Variants of a minibinder against 60S ribosomal protein L27

The target is L27, a small, basic protein of the large ribosomal subunit. Its site spreads across strands, loops and parts of helices, mixing exposed hydrophobic side chains with many lysines and arginines. The binder has 91 residues in three helices, with an acidic loop between the second and third. All structures and binding outcomes here are computed predictions, not measurements.

Target sequence: MGKFMKPGKVVLVLAGRYSGRKAVIVKNIDDGTSDRPYSHALVAGIDRYPRKVTASMGKKKIAKRSKIKSFVKVYNYNHLMPTRYSVDIPLDKTIVNKDVFRDPALKRKARREAKVKFEERYKTGKNKWFFQKLRF

Starting binder: GLTQEEFDIGFEMLSKRIPYLTSPARFMRFFREYLAIMEDYDRETDAALDAKGAAGEEDEEDDDKDPPLRRIREVHQARFARAIEALKAPP

Computed backbone of the complex, before any changes:
């Protein structure tokens, strides 16, 4: 097993508003920063997973159920449980970065970037585990 | 789903950083409760979304602006908080 906290690694959120949700590491900061002197990571995750669809559903219902709600947040490593899963979903780092938390408009843009990219990936059928509700 | 090996790796990584996390059995009990809360949360959310669809209501960008969805999140957030406190408590 390689290093577990790297960009693209899927983690489980263990605390806060998004407890129980899966997220992908966007940027890991192993040595901390002056304002956060502990290991932490910027993640983009799924707040509301896409719902199951069937072949008998109409296009409108499939489109509604295929929507994803996303989030972006910075977490202490202690609140993230690494998994064996990784995803290669390309998030624009000029939009999704730590500076967005200073400005609500930038944070909304970052959430939308994650939402768009997650929905695009979901429609390809790749990375299915990431888009499935968590179960043991 | 998550395998026993994946759980053990996650526990090993977390226990190096978290002083109160000393027992894999206690963490497994917490993690099983964590997953059970997630299952309830997701099921209740799906039911609320079905009710909105039947009523013809549009989905809000922020779930907290929808009282049924906000209540569901608040209930299960409290369950997560209690599970974390139980994990922190002395054995």
């Amino acid at each position: 097993m390689g290093k577990f906290m790297k960009p693209g690694k899927v983690v489980l959120v263990l605390a806060g508003r998004y407890s129980g949700r899966k997220a992908v590491i966007v940027k890991n900061i192993d040595d901390g920063t002056s304002d956060r002197p502990y290991s932490h990571a910027l993640v983009a995750g799924i707040d509301r997973y896409p719902r199951k669809v069937t072949a008998s559903m109409g296009k409108k219902k499939i489109a509604k159920r295929s929507k994803i709600k996303s989030f972006v947040k910075v977490y202490n490593y202690n609140h993230l449980m690494p998994t064996r899963y990784s995803v290669d979903i390309p998030l624009d780092k000029t939009i999704v970065n730590k500076d967005v938390f200073r400005d609500p408009a930038l944070k909304r843009k970052a959430r939308r970037e994650a939402k768009v990219k997650f929905e695009e990936r979901y429609k390809t059928g790749k990375n299915k585990w990431f888009f499935q509700k968590l179960r043991f | 789903g998550l395998t026993q090996e994946e759980f053990d790796i996650g526990f090993e990584m977390l226990s190096k950083r978290i002083p109160y996390l000393t027992s894999p059995a206690r963490f497994m009990r917490f993690f099983r409760e964590y997953l059970a809360i997630m299952e309830d949360y997701d099921r209740e959310t799906d039911a609320a979304l079905d009710a909105k669809g039947a009523a013809g209501e549009e989905d809000e960008e922020d779930d907290d602006k929808d009282p049924p969805l906000r209540r569901i999140r608040e209930v299960h957030q409290a369950r997560f908080a209690r599970a974390i406190e139980a994990l922190k408590a002395p054995p």

Each trial makes one change to the baseline, the best design so far.

1. The predicted outcome of A36E is no change in engagement of the target. Neither alanine nor glutamate makes a lasting contact from this position in helix 2, so the added charge apparently finds no partner, even on so basic a protein. A36 stays.

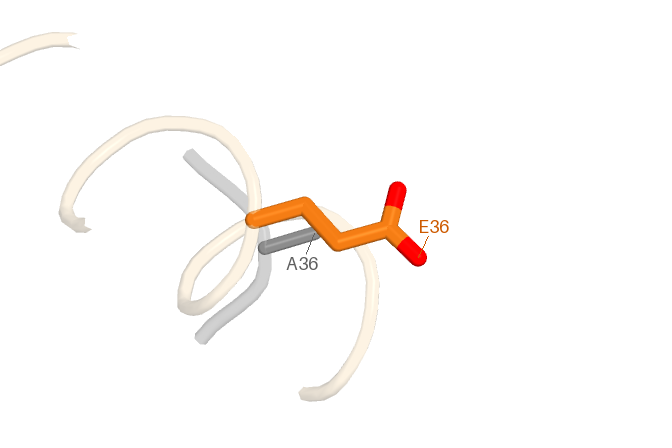
A36E is shown with the old side chain gray and the new one orange; target residues, blue in close-ups, are too distant to be drawn here. Here and below, any dashes link polar atoms that lie close in one sampled model; only those that persist from model to model count as bonds in the text.

2. For the E61D variant, binding is expected to stay level with the baseline. E61, in the acidic loop, forms a salt bridge with target R112 and a backbone hydrogen bond to target K69. The shorter aspartate holds neither, which suggests that these contacts contribute little. E61 stays.

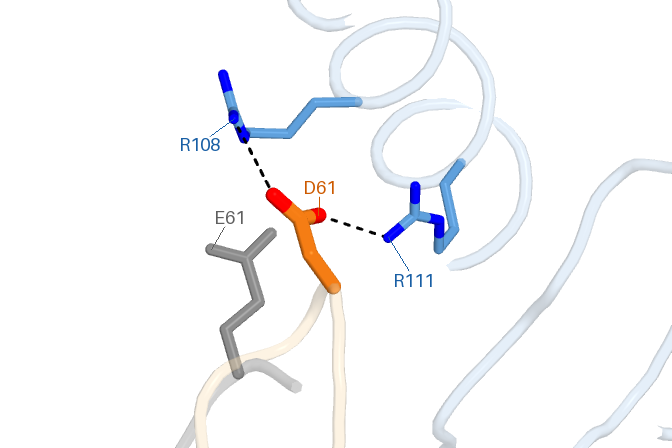
E61D is shown near target R108 and R111, with the old binder superposed on the new pose.

3. With G53E installed, the design is predicted to be a superior binder. Glycine offers the target nothing from this part of helix 2, whereas glutamate forms salt bridges with target R51 and R65. Binder D50 already pairs with both, so the gain probably comes from enlarging an acidic patch opposite these arginines. Glutamate also generally suits a helix better than glycine. G53E is carried forward.

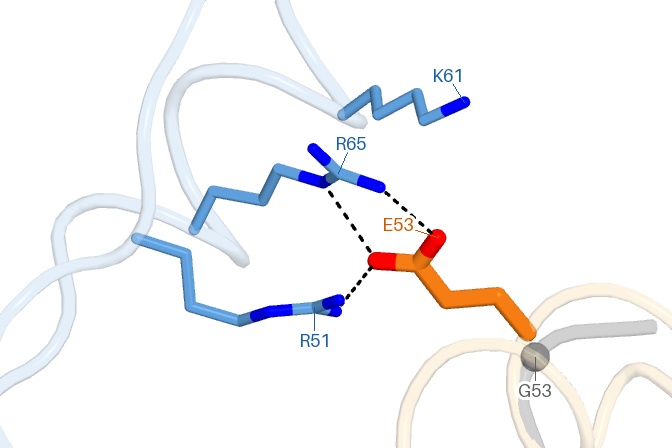
G53E is shown with target R51, K61 and R65.

4. The modelled outcome of Y41A is essentially unchanged engagement. Trimming this helix 2 tyrosine removes its packing against target R21, while binder R73 gains a salt bridge to target D47 and a hydrogen bond to the backbone of target R17. Either the ring matters little or those gains offset its loss. Y41 is retained.

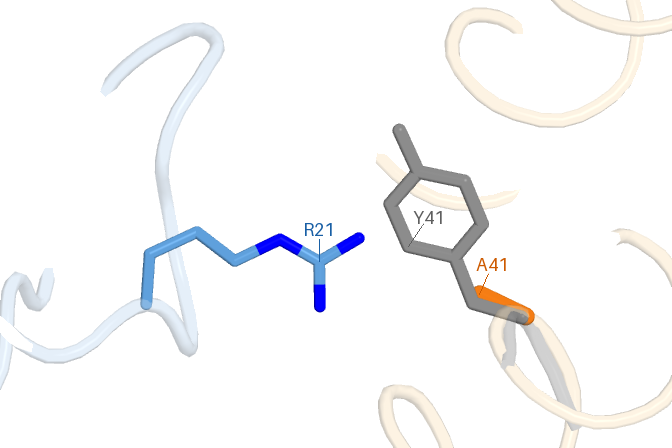
Y41A is shown with target R21.

5. Once D50W is introduced, binding is expected to decrease relative to the baseline. The helix 2 aspartate pairs with target R51 and R65, but tryptophan merely rests against R65, and a backbone hydrogen bond between binder D46 and target R51 also goes. Bulk seems a poor substitute for negative charge here. D50 stays.

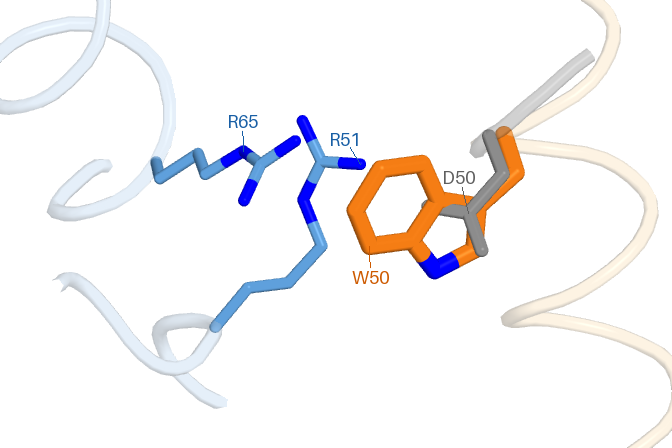
D50W is shown with target R51 and R65.

6. With E61L in place, the design is predicted to be an equivalent binder. In the current baseline, this loop residue holds target K69 only by a backbone hydrogen bond, which leucine preserves. Together with E61D, this suggests that the side chain is of little consequence. The baseline is unchanged.

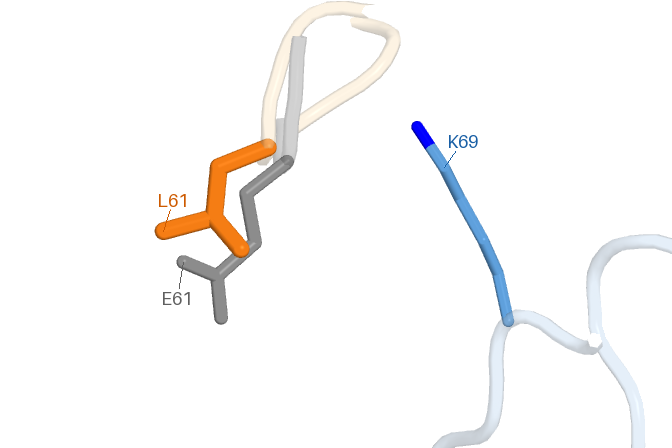
E61L is shown with target K69.

7. The computed outcome of E6D is an improvement in engagement. Both acids lie against target R84 from helix 1 and form a salt bridge with it. Elsewhere, binder R17 trades a hydrogen bond to target S39 for one to the backbone of target Y77. These contacts do not clearly explain the gain. E6D joins the baseline.

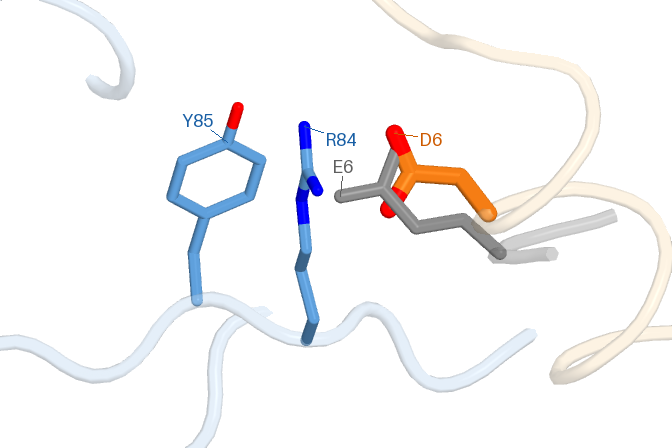
E6D is shown with target R84 and Y85.

8. For the I84F variant, binding is expected to increase over the baseline. Isoleucine makes no persistent contact from helix 3, but phenylalanine reaches target L14, A15 and H79. The larger ring probably helps by covering a partly hydrophobic surface beyond isoleucine's reach. Contacts shift elsewhere too, with binder T3 and D6 gaining hydrogen bonds to target R84. I84F is kept.

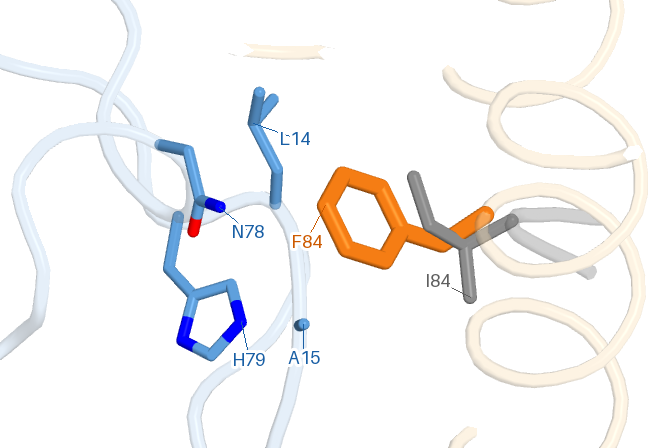
I84F is shown with target L14, A15, N78 and H79.

9. With D6L installed, the binder is modelled as equivalent to the baseline. Aspartate's salt bridge, hydrogen bond and packing with target R84 give way to leucine's contacts with target T83 and F136, and binder G1 loses its backbone hydrogen bonds to target R84 and Y85. Nonpolar packing may roughly repay the lost polar interactions. D6 remains.

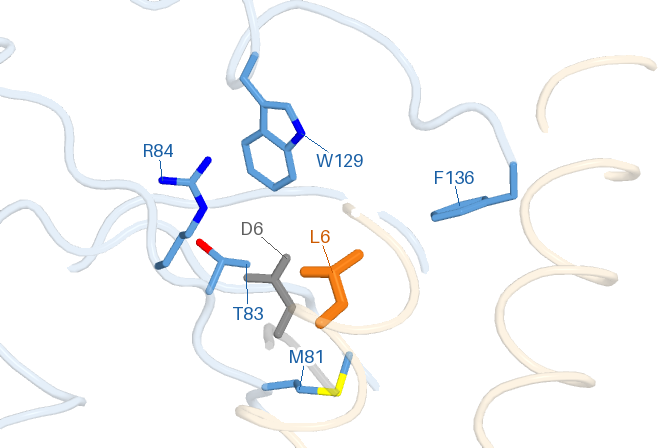
D6L is shown with target T83, R84 and F136 and their neighbours.

10. The predicted outcome of D64E is no real change in binding. Either acid forms a salt bridge from the loop to target R17. The longer glutamate also packs against that arginine, but binder D62 loses its own bridge to it, so the loop may simply be redistributing its contacts. D64 stays.

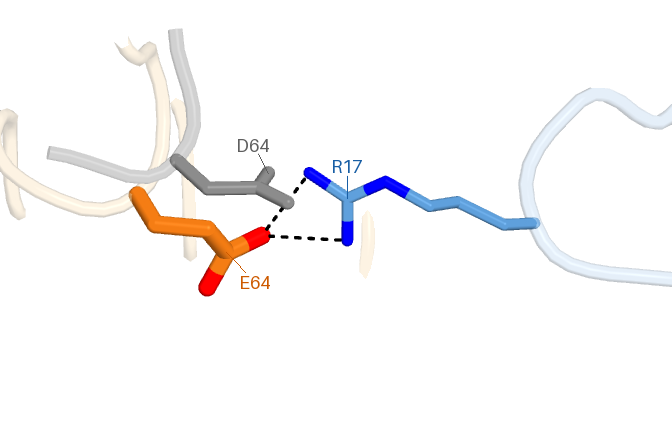
D64E is shown with target R17.

11. Once R73D is made, binding is expected to fall below the baseline. R73, in helix 3, sits close to the like charge of target R17, yet it packs against that residue, hydrogen-bonds to its backbone and pairs with target D47. Aspartate does none of this. It is probably too short, and its charge is ill suited to D47. R73 is retained.

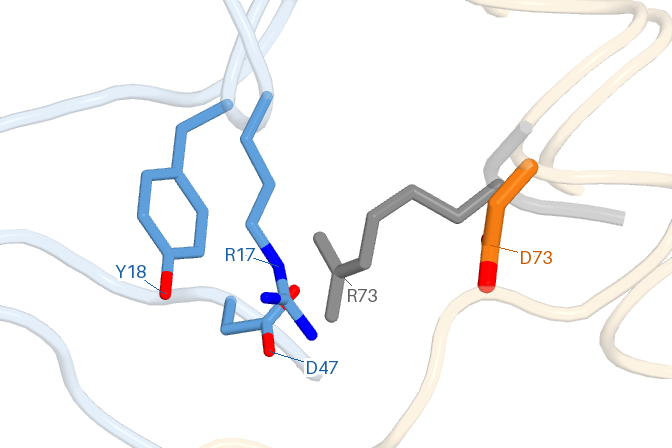
R73D is shown with target R17, Y18 and D47.

12. With L35V in place, the design is predicted to bind about equally well. Leucine and valine both meet target F136 from helix 2, so the smaller hydrophobic side chain appears sufficient, though it offers no advantage. L35 stays.

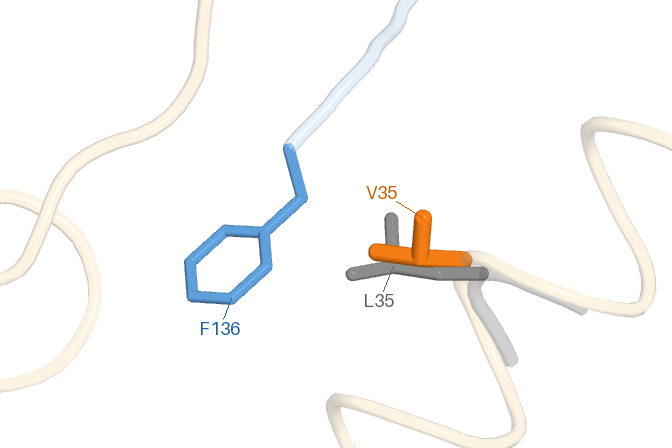
L35V is shown with target F136.

13. The computed outcome of E5Y is unchanged engagement. In helix 1, glutamate's salt bridge to target R84 is replaced by tyrosine packing against the same residue. Aromatic rings can lie favorably along arginine, which may make this an even exchange. E5 remains.

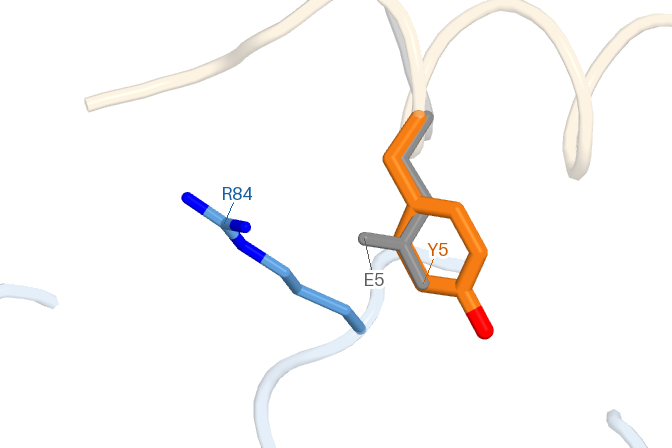
E5Y is shown with target R84.

14. For the M13F variant, binding is expected to rise relative to the baseline. This helix 1 position keeps its contacts with target M5, Y77 and P82 and exchanges target M1 for F4. A rigid ring plausibly fits this hydrophobic, partly aromatic patch better than flexible methionine. Nearby, binder I9 gains contact with target T83, and binder E12 pairs with target K3. M13F is carried forward.

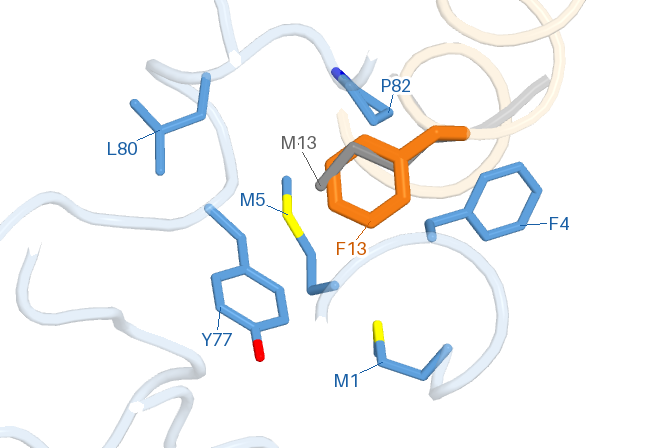
M13F is shown with target M1, F4, M5, Y77, L80 and P82.

15. With R17Y installed, the design is predicted to be a comparable binder. The binder's R17, in helix 1, lies against target Y77 and hydrogen-bonds to target N78. Tyrosine loses that bond but spreads over target M1, S39, Y77 and N78, and the broader packing seems only to compensate. The arginine stays.

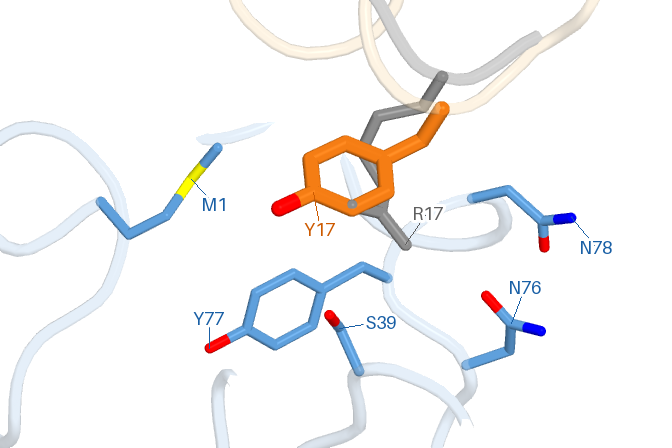
R17Y is shown with target M1, S39, N76, Y77 and N78.

16. The modelled outcome of Y34W is no appreciable change in binding. From helix 2, tyrosine contacts target L12, V13, L14 and G20 and hydrogen-bonds to the backbone of V13 and G20. Tryptophan gives up those bonds and the V13 contact but reaches target L134, so its larger surface may balance the loss. Y34 is retained.

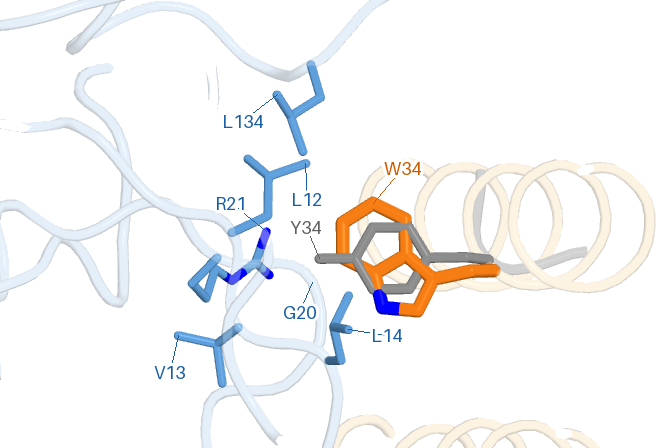
Y34W is shown with target L12, V13, L14, G20, R21 and L134.

The best design combines G53E, E6D, I84F and M13F. It is predicted to bind far better than the starting binder, and its interface is modelled with confidence.

Final binder: GLTQEDFDIGFEFLSKRIPYLTSPARFMRFFREYLAIMEDYDRETDAALDAKEAAGEEDEEDDDKDPPLRRIREVHQARFARAFEALKAPP

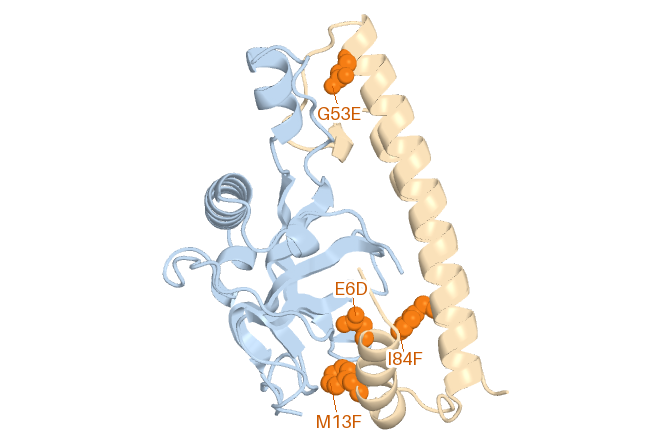
The final complex is shown with the target pale blue, the binder pale orange and the side chains that differ from the start as orange spheres.

Against this target, the predictions favor aromatic rings on the hydrophobic patches: binder F13 against target F4, M5, Y77 and P82, and binder F84 against target L14, A15 and H79. Binder F27 and F31 also pack against target M81, though neither is varied here. Along helix 2, they favor acids at positions 50 and 53, facing target R51 and R65. At binder position 6, aspartate is preferred to glutamate, and leucine does about as well as aspartate through different contacts.

The changes to avoid, on these predictions, are trading binder D50 for a bulky neutral ring and turning binder R73 into a short acid. L27 is basic overall, but local partners such as its D47 appear to matter more than net charge. Binder positions 5, 17, 34, 35, 36, 41, 61 and 64 each tolerate the substitutions tried, with no expected gain in binding.